Interviewer: The target is a ChlI/MoxR AAA lid domain-containing protein from Chloroflexota: MPFPPEGDLLEIARRTTGESTPQLKSVADAGAILAAQRTAREVPIAEHVLRYAARLVSATHPDRTELDSVRRYVRWGASPRGLQALVLGGKVRALLEGRYNVAFDDLNAIAQPALRHRIFLQFEAEADGITADRIISEILEHTSKEPANK

The starting minibinder is: HEDEDEEEEEALLIMLKRMLNDFEEAVEAFKENRNGDPKTRKDLLIKLIVLFLDLKEDLEEAWEEGRLVDVVEEFMERLMELAKEVFEILQ

Computed backbone of the complex, before any changes:
Amino acid sequence: MPFPPEGDLLEIARRTTGESTPQLKSVADAGAILAAQRTAREVPIAEHVLRYAARLVSATHPDRTELDSVRRYVRWGASPRGLQALVLGGKVRALLEGRYNVAFDDLNAIAQPALRHRIFLQFEAEADGITADRIISEILEHTSKEPANK
Amino acid sequence: HEDEDEEEEEALLIMLKRMLNDFEEAVEAFKENRNGDPKTRKDLLIKLIVLFLDLKEDLEEAWEEGRLVDVVEEFMERLMELAKEVFEILQ
Repeated sequence: MPFPPEGDLLEIARRTTGESTPQLKSVADAGAILAAQRTAREVPIAEHVLRYAARLVSATHPDRTELDSVRRYVRWGASPRGLQALVLGGKVRALLEGRYNVAFDDLNAIAQPALRHRIFLQFEAEADGITADRIISEILEHTSKEPANK
Repeated sequence: HEDEDEEEEEALLIMLKRMLNDFEEAVEAFKENRNGDPKTRKDLLIKLIVLFLDLKEDLEEAWEEGRLVDVVEEFMERLMELAKEVFEILQ
């Protein structure tokens, strides 16, 4: 298990709880996950990666998107909290992959769980069988990793 | 407006419910794959942690804002219970 490699969740728990890793089972189980949250937040994110995350969130909004499906099927795009969720999720993935930097692929890999419930669809989406996951997939396929105006 | 506040609170409740269900499903998938392919287990663990942290943060914010307090307490208890199951597997 490569978390970030397999022992790193335990190491994170050790650093943040002050307890030995072999002894963190029942008492610190939720605490270990919370400690991972604190360490993940410290993972740096380069400005151009953060701008990409912002473009993903912005693309969920009907008035900011180039995608006909978003214009037609999305009532409300993801709020700034959606951006916070996306960035934190990317940091978690980077950390668990053994990196102290966020890559575009980190954001792409967790975009569905991070944004699925923060995009609110028009009635027509349900009638046409359009899901938030499909909308997010289209956004990921069509959003430039390089900003037009840098 | 009172109608907008009720609609927003209902939307928040629906969102929190769906997030908890997603987390429950992720926990079950992780349990089903505890002896599975290492890459699959890692990907499921990453998803699990992301969902946990995301839901926990929204629950804490709702609690701090005094919104849906009883539901938030219930969901937080369930969230921690499920996280304990994951931790026992990781042990």

How does it sit?

Designer: Its second helix lays Ile46, Ile49 and Val50 on a patch around target Val92 and Leu96, while its Glu57, Asp58 and Glu61 pair with target arginines. Its first helix gathers around target His117. These structures and all outcomes are computed predictions, not measurements. Each candidate alters the binder and is compared with the baseline, the best design so far.

Interviewer: Evaluate Asp22 to Ser with Met80 to Leu: better, worse or equivalent?

Designer: A worse binder, as predicted. Ser22 keeps the hydrogen bond to target His117 but cannot form aspartate's salt bridge with target Arg116. Leu80 reaches target Leu9 in a shifted pose. The missing charge may outweigh that gain.

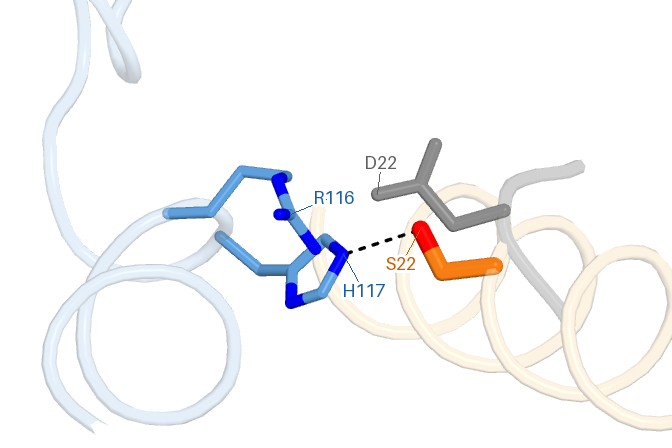
Asp22 to Ser beside target Arg116 and His117, with the old side chain gray, the new one orange and target residues blue. The close-ups each come from a single predicted structure, whose polar contacts are dashed; a bond that most other predictions lack is treated as absent in the text.

Interviewer: Is Ile46 to Leu with Leu90 to Met an upgrade?

Designer: No, a predicted downgrade. Leu46 adds target Val92 and Ile110 to isoleucine's partners, but the binder shifts and its Val50 leaves target Val92. Position 90 has no stable contact either way. The reshaped side chain may disturb its neighbour's fit.

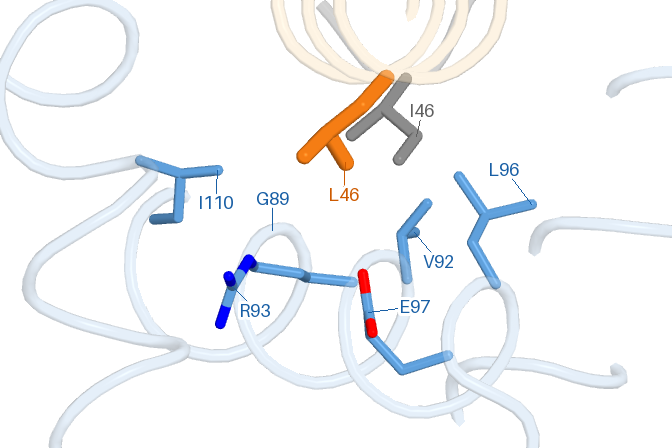
Ile46 to Leu near target Val92, Arg93, Leu96 and Ile110.

Interviewer: Characterise the effect of Lys42 to Val with Asp54 to Tyr.

Designer: Very unfavourable: predicted binding suffers badly. Val42 loses lysine's salt bridge with target Glu97. Tyr54 settles against target Ala85 and Ala114, which aspartate only grazed, but the pose moves and binder Leu51 leaves target Pro113. Lost charge or added bulk could be responsible.

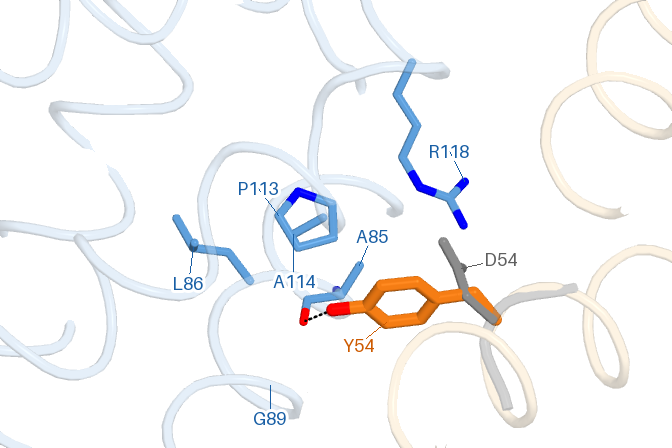
Asp54 to Tyr near target Ala85 and Ala114, with the old binder overlaid on the new pose.

Interviewer: Is Lys42 to Ala with Lys56 to Ile likely to be harmful?

Designer: Yes, likely very harmful. No reliable pose emerges, so the new contacts are unknown. Lys56 only brushed the target, whereas Lys42 paired with target Glu97. Two large setbacks now share the loss of that charge, which suggests it matters.

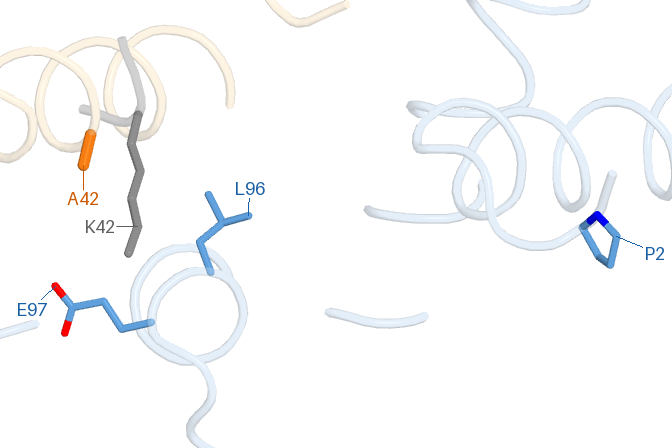
Lys42 to Ala near target Leu96 and Glu97.

Interviewer: Is Leu45 to Tyr with Glu61 to His harmful or helpful?

Designer: Neither; roughly neutral in the prediction. In a shifted pose, Tyr45 reaches target Leu96, which leucine did not hold. His61 rests against target Arg81 without glutamate's salt bridge. Gain and loss may cancel.

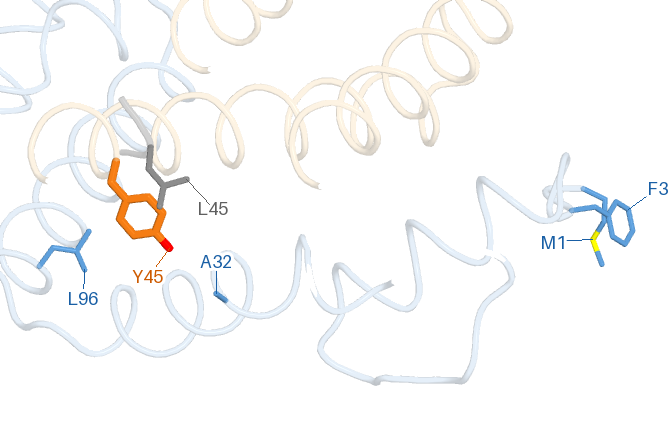
Leu45 to Tyr near target Leu96.

Interviewer: Evaluate Glu57 to Arg with Phe87 to Tyr.

Designer: Predicted to bind worse. Arg57 gives up the salt bridge with target Arg41 and puts positive charge near target Arg81, so repulsion is plausible. The pose shifts, and Tyr87 loses phenylalanine's faint touch on target Asp29.

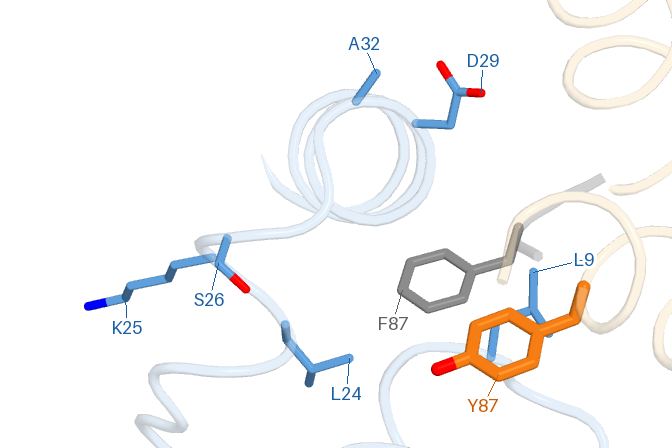
Phe87 to Tyr near target Asp29.

Interviewer: Is Glu7 to Ile with Ala11 to Lys an upgrade?

Designer: Yes, a predicted upgrade, and both enter the baseline. Ile7 trades a salt bridge with target Arg75 for packing on target Trp76. Lys11 reaches target Trp76 and Phe120, where alanine had no lasting contact; its long hydrocarbon stem suits aromatic rings. As the pose adjusts, binder Ile14 meets target Phe120, binder Arg18 hydrogen-bonds to the backbone of target Ile119, and binder Asp54 pairs with target Arg81. Covering the aromatic loop residues probably helps, though the substitutions can't be credited separately.

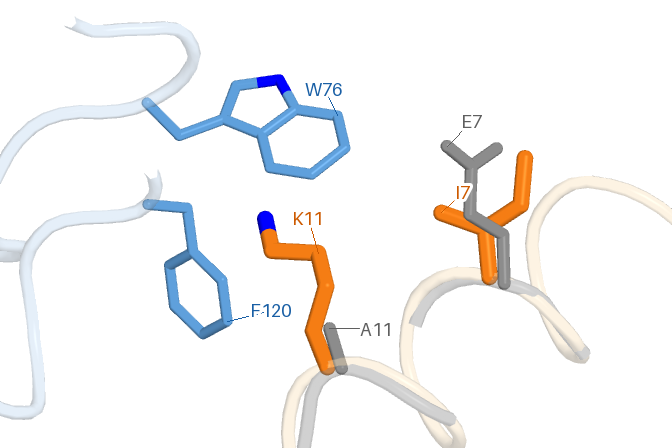
Glu7 to Ile and Ala11 to Lys by target Trp76 and Phe120, with the old binder overlaid on the new pose.

Interviewer: Characterise the effect of Asp58 to Tyr with Phe87 to Met.

Designer: Strongly unfavourable for predicted binding. Tyr58 still touches target Arg81 and hydrogen-bonds to target Arg118, but aspartate's salt bridges to both are gone. Met87 keeps target Ala30 while exchanging Ile33 for Thr17, and binder Asp22 lets go of target His117. Removing an acid from between arginines looks costly.

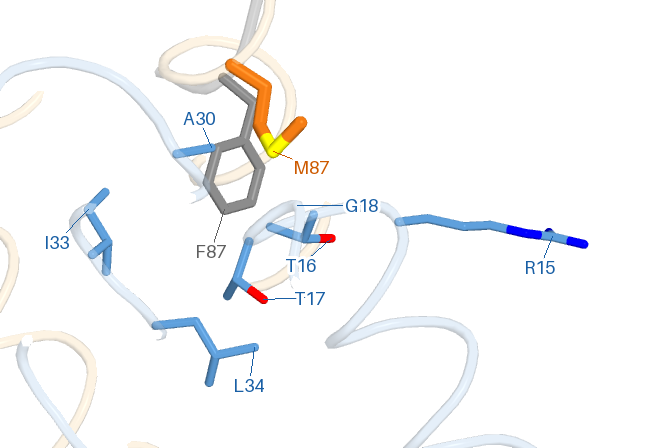
Phe87 to Met near target Thr17, Ala30 and Ile33.

Interviewer: Is Lys84 to Glu with Phe87 to Ala likely to be harmful?

Designer: No, likely neutral. Neither residue at 84 engages the target here, and Ala87 gives up the ring's packing on target Ala30 and Ile33. The contacts don't explain why that loss is tolerated.

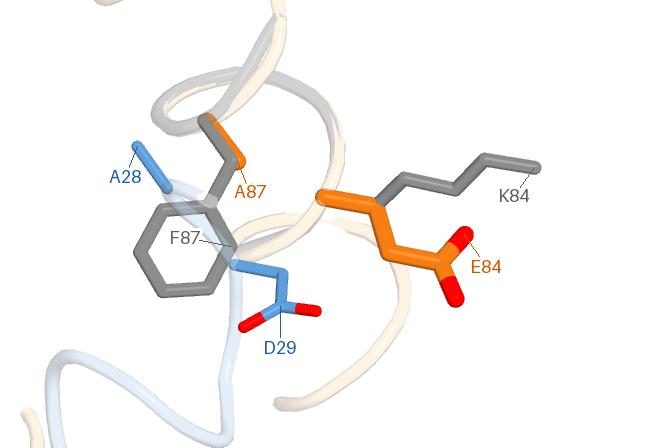
Lys84 to Glu and Phe87 to Ala with target Ala28 and Asp29, the old binder overlaid on the new pose.

Interviewer: Is Lys11 to Pro with Asp54 to Asn harmful or helpful?

Designer: Harmful, by prediction. Pro11 abandons target Trp76 and Phe120, and in the shifted pose binder Ile14 and Arg18 lose their hold on Phe120 and Ile119 of the target. Asn54 swaps the salt bridge with target Arg81 for hydrogen bonds to target Arg118 and the Ala114 backbone. Proline tends to disrupt helices, making it a reasonable suspect.

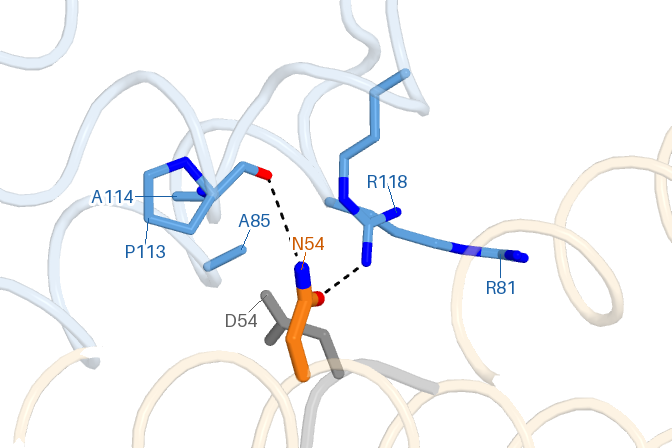
Asp54 to Asn near target Arg81, Ala114 and Arg118.

Interviewer: Evaluate Phe52 to Tyr with Gly66 to Ala.

Designer: Equivalent in predicted binding. Either ring only skims target Gln37, and position 66 lies in a binder loop with no stable target contact. Both seem peripheral, although some contacts elsewhere rearrange.

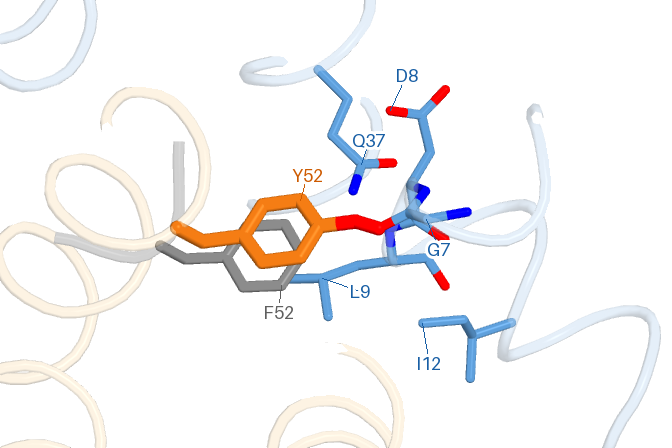
Phe52 to Tyr near target Leu9 and Gln37.

Interviewer: Is Asp54 to Glu with Leu90 to Ser an upgrade?

Designer: No, the prediction is a downgrade. The longer Glu54 pairs with target Arg118 instead of Arg81, while Ser90 loses leucine's packing on target Ile33. Either the extra reach or the lost hydrophobic contact might be the cost.

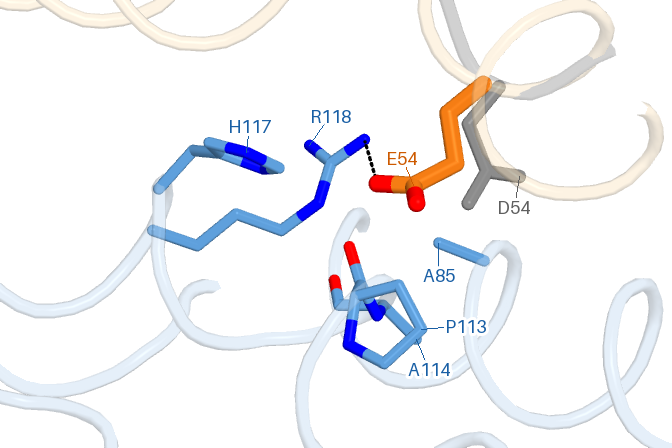
Asp54 to Glu near target Ala85, Ala114 and Arg118, with the old binder overlaid on the new pose.

Interviewer: Characterise the effect of Ile46 to Val with Val50 to Leu.

Designer: Neutral: predicted binding is about the same. Val46 keeps isoleucine's contacts with target Arg93 and Leu96. Leu50 stays on target Gly89 and trades Val92 for Pro113 and Ala114. This patch seems to accept some reshuffling of aliphatic side chains.

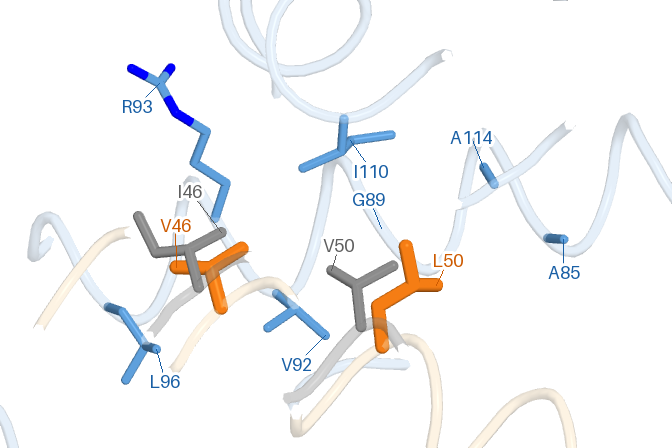
Ile46 to Val and Val50 to Leu near target Gly89, Val92, Arg93 and Leu96.

Interviewer: Is Asp54 to Asn with Lys84 to Glu likely to be harmful?

Designer: No, likely beneficial, and both join the baseline. Asn54 gives up the salt bridge with target Arg81 but hydrogen-bonds to the backbone of target Ala85, a good match for a small amide. Glu84 now lies against target Ile12 and pairs with target Arg15, which lysine's positive charge could not do. Each appeared earlier with another partner and different contacts, without a gain, so context evidently matters.

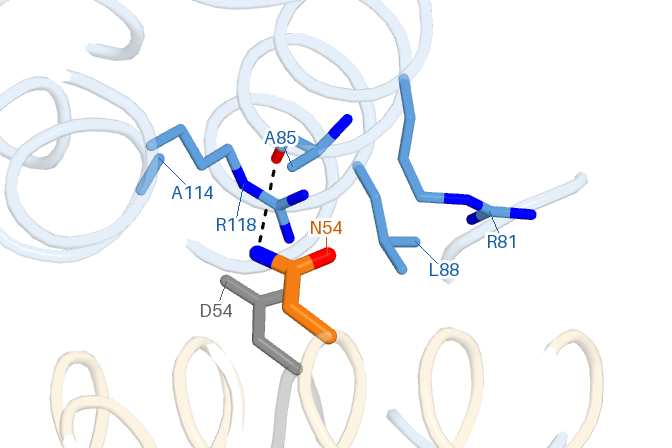
Asp54 to Asn near target Arg81 and Ala85.

Interviewer: Is Lys42 to Arg with Phe87 to Ala harmful or helpful?

Designer: Predicted to be harmful. Arg42 keeps the salt bridge with target Glu97 but lacks lysine's hydrogen bond to the backbone of target Leu96. Ala87 leaves target Ala30 and Ile33, the pose shifts, and binder Arg18 and Asn54 lose their bonds to the target backbone. Ala87 was tolerated in an earlier pair, which casts suspicion on Arg42, but the baseline has since changed.

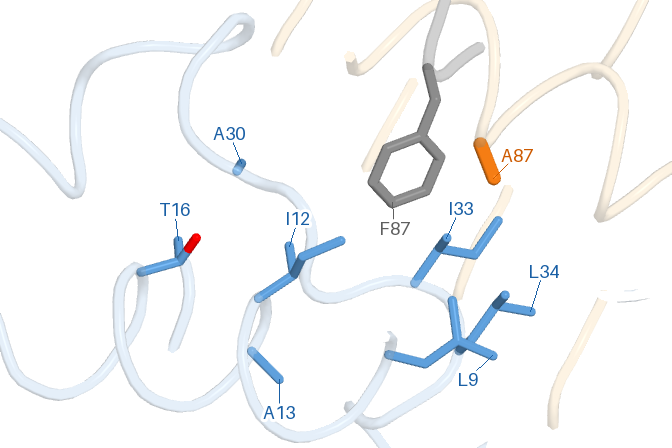
Phe87 to Ala near target Ala30 and Ile33.

Interviewer: Evaluate Ile49 to Leu with Glu57 to Gly.

Designer: Equivalent, as modelled. Leu49 keeps target Val92 and trades Leu96 for Ala36. Gly57 loses salt bridges with target Arg41 and Arg81, though its backbone hydrogen-bonds to the latter. New backbone bonds from binder Trp63 and Gln91 may compensate. Removing this charge appears easier to absorb than reversing it.

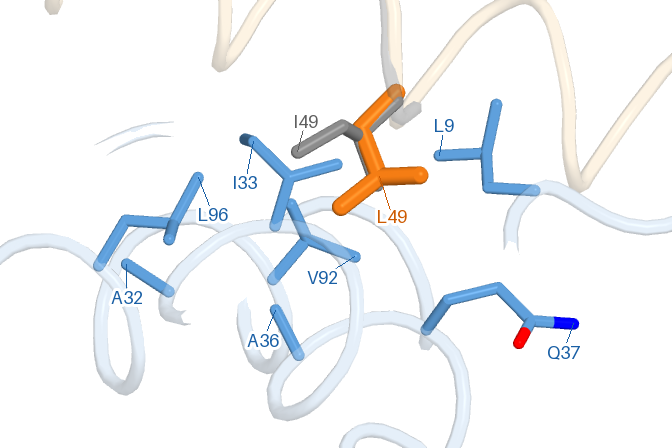
Ile49 to Leu near target Ala36, Val92 and Leu96.

Interviewer: Which design comes out best?

Designer: The one carrying Glu7 to Ile, Ala11 to Lys, Asp54 to Asn and Lys84 to Glu. It is predicted to bind far better than the start, with a confidently modelled interface.

Its sequence is: HEDEDEIEEEKLLIMLKRMLNDFEEAVEAFKENRNGDPKTRKDLLIKLIVLFLNLKEDLEEAWEEGRLVDVVEEFMERLMELAEEVFEILQ

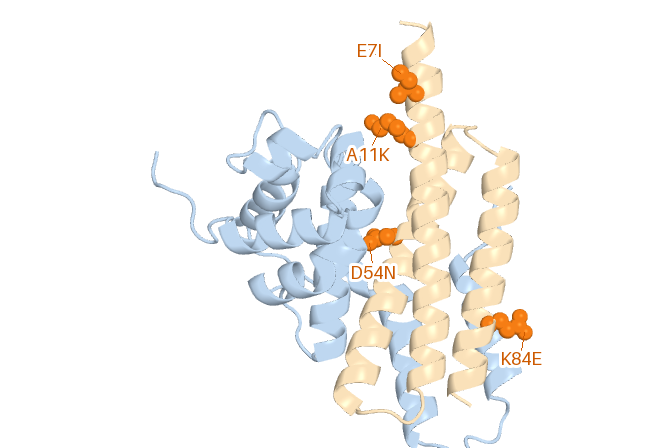
The final complex, with the target pale blue, the binder pale orange and side chains that differ from the start as orange spheres.

Interviewer: What does this target want from a binder?

Designer: The predictions favour an aliphatic centre, with binder positions 46, 49 and 50 covering the patch around target Val92 and Leu96. Around it they favour matched charges: Lys42 for target Glu97, Asp22 for target Arg116, Asp58 for target Arg81 and Arg118, and Glu84 for target Arg15. The acids at 57 and 61 seem more negotiable.

On the first helix, they favour long side chains at 11 and 14 over the target's Trp76 and Phe120, with binder Met15, Arg18 and Met19 around target His117. Ile7 comes with that arrangement, though it has no steady contact in the final model. Position 54 appears to suit a small polar residue beside target Ala85.

Since substitutions came in pairs, the warnings are inferences: avoid replacing Lys42, removing the acid at 22 or 58, or placing positive charge at 57, proline at 11 or a bulky ring at 54.